# Minibinder substitutions against Cas2

A tyrosine sits on a strand of the target, beside an isoleucine and an arginine, facing the sheet of a 93-residue minibinder. The target is the CRISPR-associated endoribonuclease Cas2 from Eubacteriales. All structures and binding changes here come from a computational model's assessment of predicted interfaces, and none is measured.

Target: MHVLVIYDVSDNKKRRRIFRILNGCGTRVQESAFECIISEARISALERKLSALIDRTDSVRFYRLPVNARMSVYGDTTNEVFSSSSYVVI

Starting binder: DKLLSRERAERLVNELKRLIKKEFPDVELDVFYTRDNTIYVLVDVRNYSLEERREIMRKTVEIARDFKKRHFGEDYLKEGMPKIMIRLVDFLN

This is the structural model for those sequences.
């Protein structure tokens, strides 16, 4: 299954550790966001591992991605790219 | 990168969510700001066809671009400005 993981972590050391974990199983799509291909059984383990690293003022969010989630666009580009993209950064 | 204050981030997030919901009242959204200076707009597309998803993305991008230009001016794409990331997703139950 394909998931998006977005984290918001205040402690620099914890944030770098989360980065390394996610970089080992996925592709970075934004400074604190990764897209991972991972089994459903492993999602629960990943959730527990990341949740154990953060405090109550931090967050880690998981979203399932539909088919064609690999496209990305940055900045103010032409309309055709935007209309076919499953994700955009402005 | 200069982070938004908590108060300004909350106002911007709430306004952007409202503008998108005005266009798509039935679409589920998750809109939030993080310390990577990014407003995330996660759009639940579980129940929409490919053609509907393209239209949702196109209009959402248009709304977000006009929103960002209105709040940050002509230089809204300059380095250091908050980013808006729009992602079509399948929300987990």
């Amino acid at each position: 299954m394909h998931v998006l993981v977005i984290y918001d972590v205040s402690d620099n050391k914890k944030r770098r550790r989360i980065f390394r974990i996610l970089n080992g199983c996925g592709t970075r799509v934004q400074e604190s966001a990764f897209e991972c291909i991972i089994s459903e059984a492993r999602i629960s383990a990943l959730e527990r591992k990341l949740s154990a690293l953060i405090d109550r003022t931090d967050s880690v969010r998981f979203y399932r991605l539909p088919v064609n989630a690999r496209m990305s666009v940055y900045g103010d580009t032409t309309n055709e790219v935007f209309s076919s993209s499953s994700y955009v950064v402005i | 990168d200069k982070l938004l204050s908590r108060e300004r981030a909350e106002r911007l997030v709430n306004e952007l969510k409202r503008l998108i919901k005005k266009e798509f009242p039935d679409v589920e959204l998750d809109v939030f700001y993080t310390r990577d200076n990014t407003i995330y707009v996660l759009v639940d597309v579980r129940n929409y066809s490919l053609e509907e998803r393209r239209e949702i993305m196109r209009k959402t991008v248009e709304i977000a671009r006009d929103f960002k230009k209105r709040h940050f001016g002509e230089d809204y794409l300059k380095e250091g400005m908050p980013k808006i990331m729009i992602r079509l997703v399948d929300f987990l139950n």

Each mutant is compared with the baseline, the best design up to that point.

## 1. F32L

Predicted binding is essentially unchanged. Phe32, on the binder's first strand, rests against target Ile6 and Arg61. The smaller leucine keeps only Arg61, so the ring's reach to Ile6 seems dispensable. The starting design remains the baseline.

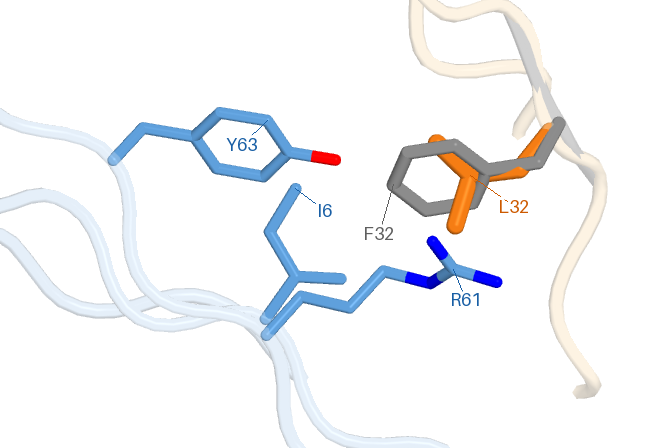
F32L near target Ile6, Arg61 and Tyr63, with the old side chain gray, the new one orange and target residues blue. In every panel, a dashed line is a polar contact in that particular model; the text follows the consensus of the predictions, so the two can differ.

## 2. T34A+I84W

The pair leaves expected affinity about level and is not kept. Ala34 touches target Asp8, as threonine does. On the binder's third strand, Trp84 preserves the backbone hydrogen bond with target Ile90 and also leans against that residue, without evident net benefit.

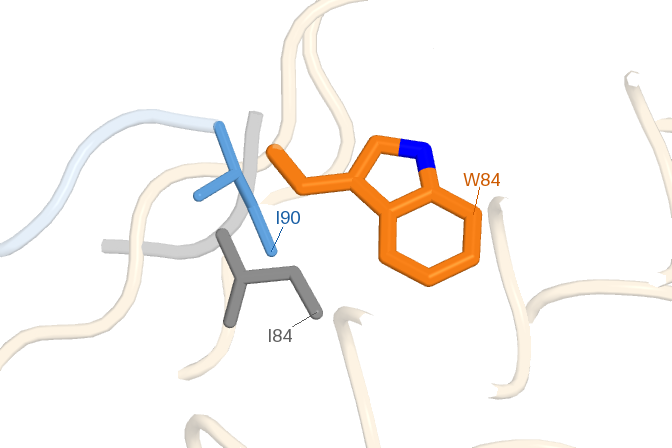
I84W beside target Ile90.

## 3. R54M

The model predicts no real change in binding. Arg54, on the binder's second helix, has no persistent target contact, and methionine only grazes target Arg70. The position appears peripheral, and the baseline stands.

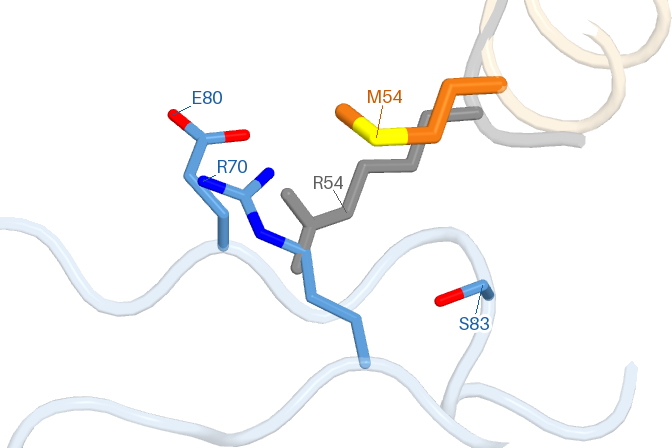
R54M with target Arg70, Glu80 and Ser83.

## 4. Y40F+M57K

This mutant is expected to be a stronger binder. On the binder's second strand, removing the Tyr40 hydroxyl leaves a phenylalanine that touches target Ile6 but no longer Gln30 or Ala33. On the second helix, Lys57 trades methionine's packing against target Tyr87 and Val88 for a hydrogen bond to the target's Ser85 backbone.

A less polar ring may suit Ile6, and an amine may suit the backbone, but neither substitution is tested alone. Both enter the baseline.

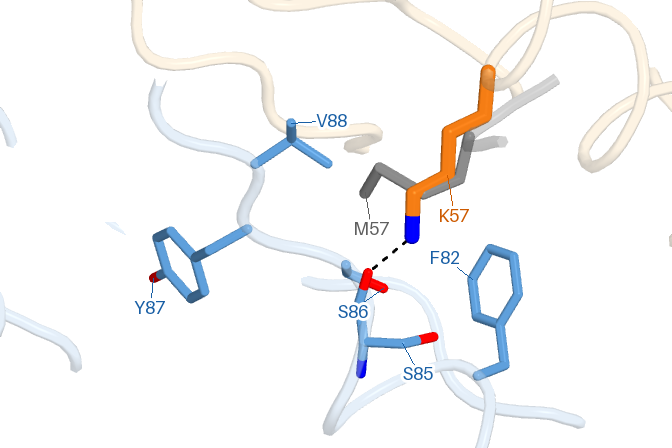
M57K with target Phe82, Ser85, Ser86, Tyr87 and Val88.

## 5. F32Q+R35L

Predicted binding is much weaker, and the model finds no reliable placement for the binder. In the baseline, the binder's loop residue Arg35 forms a salt bridge with target Asp8 and lies along Val9 and Ser10. Leucine cannot supply that charge, while glutamine puts a polar group where Phe32 meets target Ile6. Either could be responsible, and both are dropped.

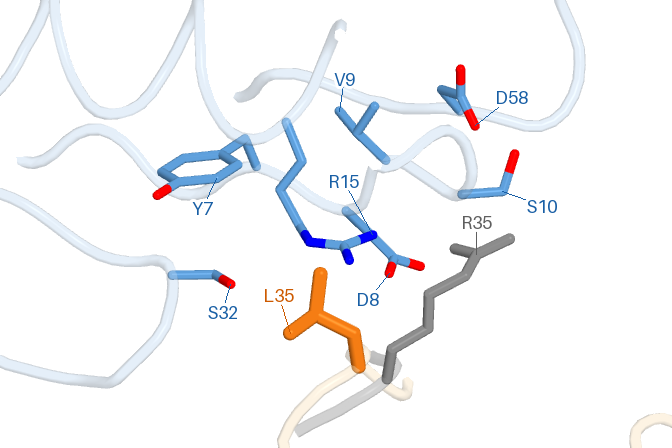
R35L laid onto the earlier design's pose, with target Asp8, Val9, Ser10 and nearby residues.

## 6. D30E+I84V

These substitutions are expected to reduce affinity. On the binder's first strand, Glu30 keeps aspartate's hydrogen bond to target Tyr63 and adds a salt bridge with Arg61. Val84 retains the backbone bond with target Ile90. The contacts do not explain the decline, and the baseline is unchanged.

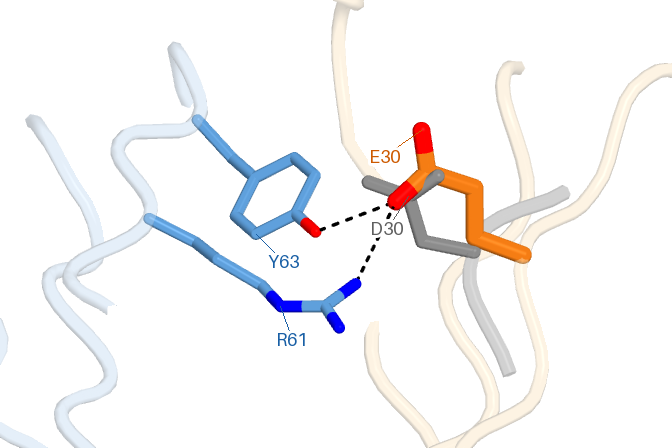
D30E with target Arg61 and Tyr63.

## 7. K68M+L88M

The combination is predicted to diminish binding. Lys68, on the binder's second helix, hydrogen-bonds to the backbone of Ile90, the target's last residue. Methionine lacks the amine and merely brushes Ile90. Binder position 88 makes only glancing contact as leucine or methionine. The lost lysine bond is a plausible cause, though not isolated, and neither substitution is kept.

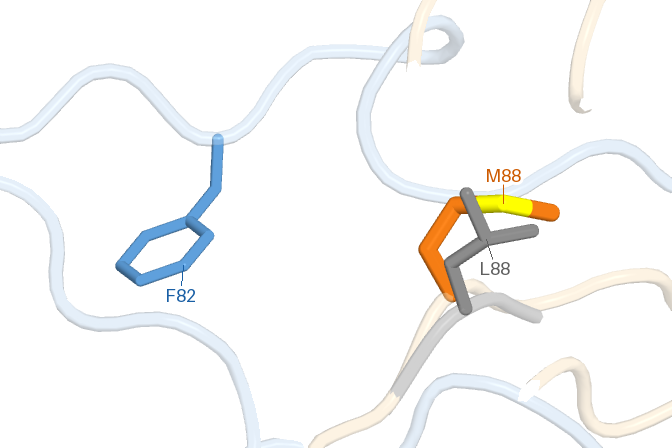
L88M near target Phe82.

## 8. R87W

This substitution is expected to enhance affinity. In the baseline, Arg87 on the binder's third strand lies against target Leu65, Ser86 and Tyr87. Tryptophan keeps Tyr87, reaches Leu4 and Val29, and hydrogen-bonds to Glu35. The indole probably suits this patch because it combines a broad nonpolar face with an NH for the carboxylate. R87W joins Y40F+M57K in the baseline.

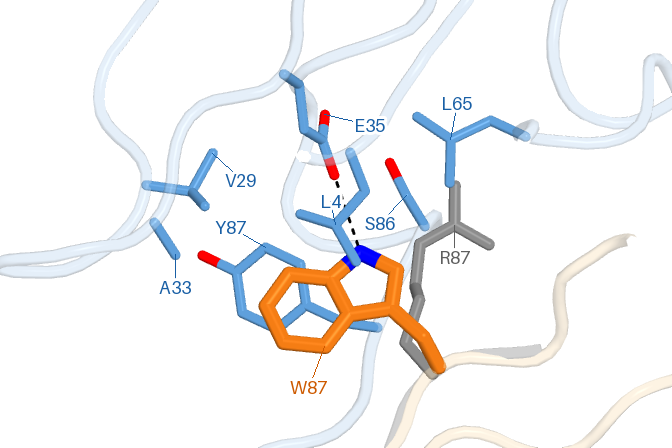
R87W among target Leu4, Val29, Ala33, Glu35, Leu65, Ser86 and Tyr87.

## 9. D30Y+L92A

A much weaker binder is expected. Tyr30 loses aspartate's hydrogen bond to target Tyr63 and finds no lasting partner. Near the binder's end, Ala92 forms a backbone bond with target Arg64 but gives up leucine's contacts with Phe62 and Tyr63. Both substitutions withdraw from Tyr63, which may explain the size of the drop. Neither is carried forward.

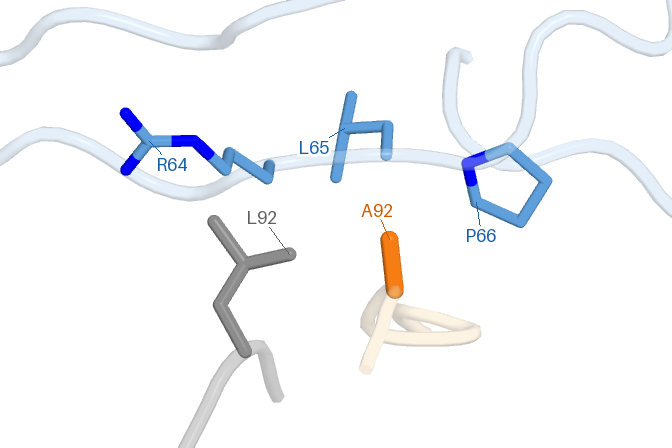
L92A with target Arg64, Leu65 and Pro66, the old binder laid onto the new pose.

## 10. T34F

Predicted binding is weaker, so Thr34 stays. Threonine touches only target Asp8, whereas phenylalanine also reaches Ile6 and Tyr7. However, the binder's neighboring Arg35 loses its backbone hydrogen bond to Asp8 and its contact with Val9. Since alanine is tolerated here in mutant 2, the ring's bulk probably disturbs the adjacent loop.

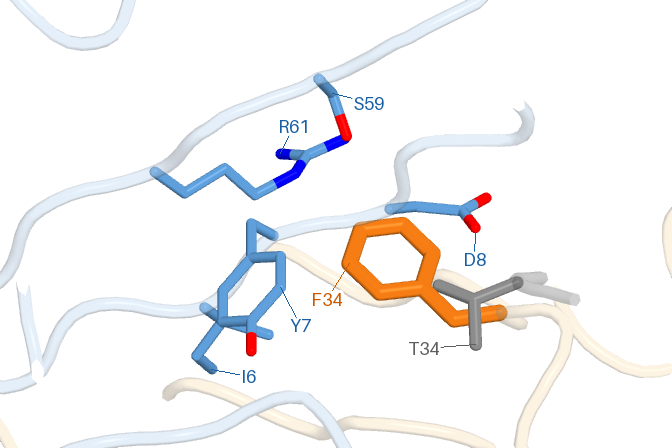
T34F with target Ile6, Tyr7, Asp8, Ser59 and Arg61.

## 11. I84V+V89M

The pair is predicted to diminish binding sharply and is set aside. Val84 again holds the backbone bond with target Ile90. Further along the binder's third strand, Met89 extends beyond valine's partner, target Tyr63, to Leu4 and Leu65, while binder Asp30 loses its packing against Tyr63. Crowding is possible, but I84V also appears in mutant 6, so methionine cannot take the blame alone.

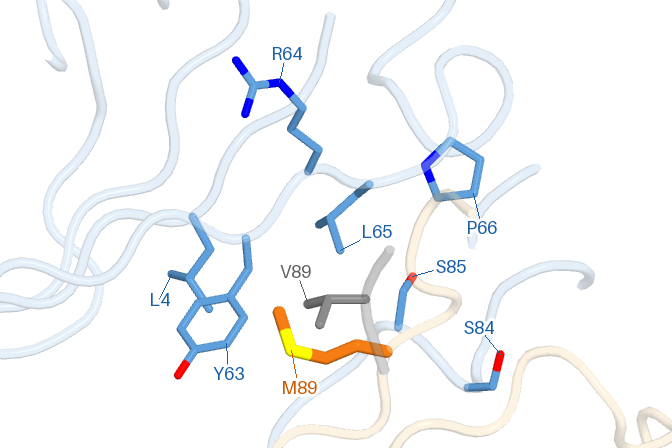
V89M with target Leu4, Tyr63, Leu65 and their neighbors.

## 12. D30E+D36S

Expected affinity hardly moves, and the baseline holds. Glu30 preserves the hydrogen bond to target Tyr63. In the binder's loop, Ser36 removes a negative charge near target Glu31 and hydrogen-bonds to Gln30 instead of Ser32. The tolerance of D30E here casts suspicion on I84V in mutant 6, although Ser36 could be masking a cost.

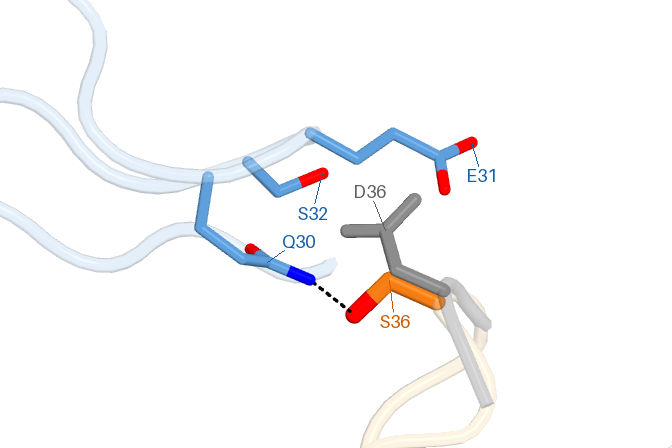
D36S with target Gln30, Glu31 and Ser32.

## 13. L42Y+V45W

This mutant is expected to be a far weaker binder, with no dependable bound arrangement. Leu42, on the binder's second strand, normally nestles against target Ile6 and Tyr63, while the loop residue Val45 just skims target Pro66. The larger aromatics may not fit, but their effects cannot be separated. Both are discarded.

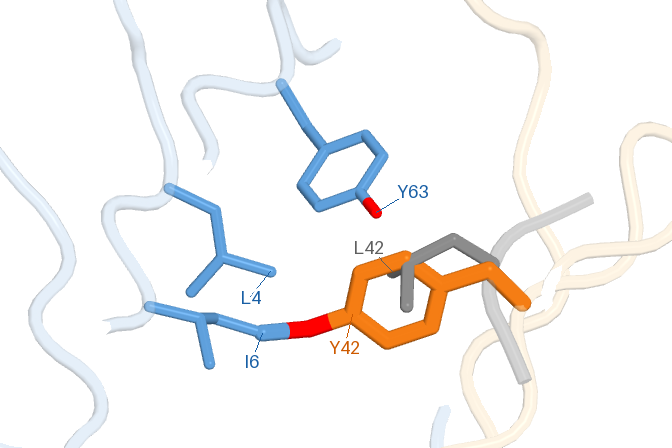
L42Y with target Leu4, Ile6 and Tyr63.

## 14. Y33K+W87H

The two substitutions are expected to reduce affinity. Binder position 33, on the first strand, only grazes target Asp8 with either side chain. His87 keeps target Leu4 and Tyr87 but loses Val29 and the hydrogen bond to Glu35. The smaller ring likely fills the patch less well, though Lys33 may contribute. The baseline keeps Tyr33 and Trp87.

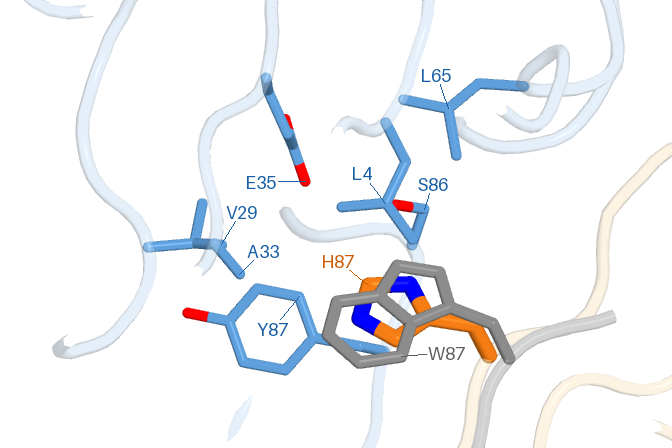
W87H with target Leu4, Val29, Glu35, Tyr87 and surrounding residues.

## 15. K57H+I86L

Predicted binding stays about the same. In this baseline, Lys57 makes only a faint contact with target Val88, and histidine instead rests against target Asp76. Leu86 keeps isoleucine's backbone bond with Val88. Both binder positions seem to allow some variation, but neither substitution is adopted.

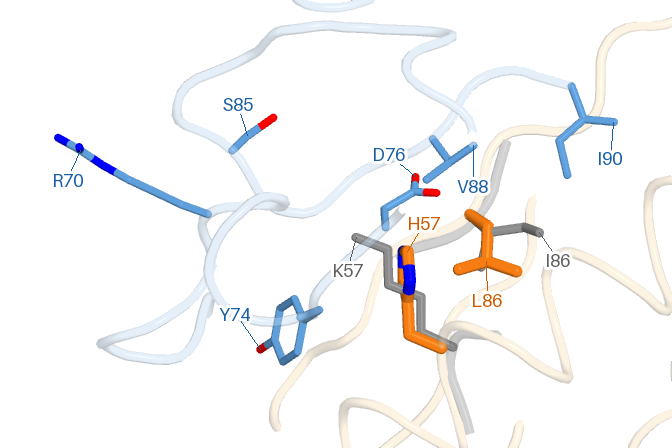
K57H and I86L with target Asp76, Val88, Ile90 and nearby residues.

## 16. I84R

Arginine is predicted to diminish binding greatly. The binder shifts, position 84 loses its backbone bond with target Ile90, and binder Lys68 no longer lies against that residue. Isoleucine, valine and tryptophan all maintain the backbone bond, suggesting that a charged side chain unsettles this strand pairing. Ile84 stays.

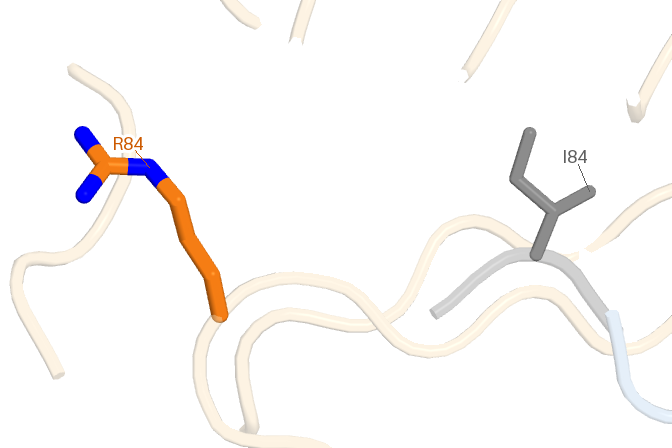
I84R, with the old binder laid onto the new pose and no target residue close enough to draw.

## What the target wants

The best design is mutant 8, carrying Y40F+M57K+R87W. Its modelled interface is confident, and its predicted binding is much stronger than that of the starting design.

Final binder: DKLLSRERAERLVNELKRLIKKEFPDVELDVFYTRDNTIFVLVDVRNYSLEERREIKRKTVEIARDFKKRHFGEDYLKEGMPKIMIWLVDFLN

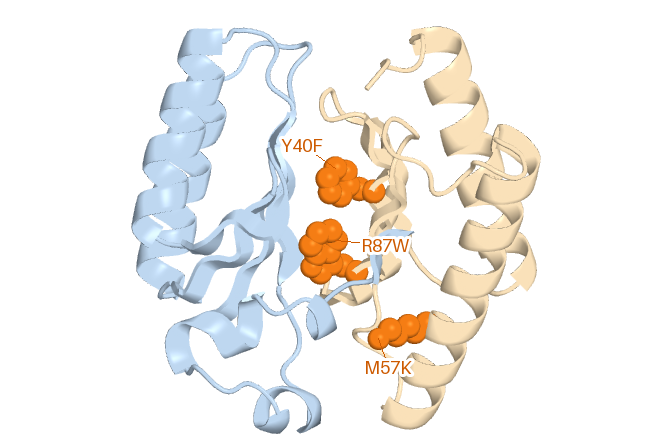
The final complex, with the target pale blue, the binder pale orange and side chains that differ from the start as orange spheres.

The predictions favor a binder whose third strand pairs with the target's backbone, through binder Ile84, Ile86 and Asp90 opposite target Ile90, Val88 and Arg64. The clearest side-chain preference is tryptophan at binder position 87, covering target Leu4, Val29 and Tyr87 while hydrogen-bonding to Glu35.

Around target Ile6 and Tyr63, the favored design offers nonpolar Phe32, Phe40, Leu42, Val89 and Leu92, plus an acidic residue at position 30 for the tyrosine's hydroxyl. Binder Arg35 meets target Asp8, and binder Lys68 holds the target's terminal backbone. Support for most of these comes from paired substitutions and is less certain. Binder positions 36, 54 and 57 appear more permissive.

The predictions argue against arginine at binder position 84 and a bulky ring at 34. More tentatively, they disfavor valine at 84 and larger side chains at 42 and 89. Extra contacts alone do not ensure stronger predicted binding, particularly when neighboring residues lose theirs.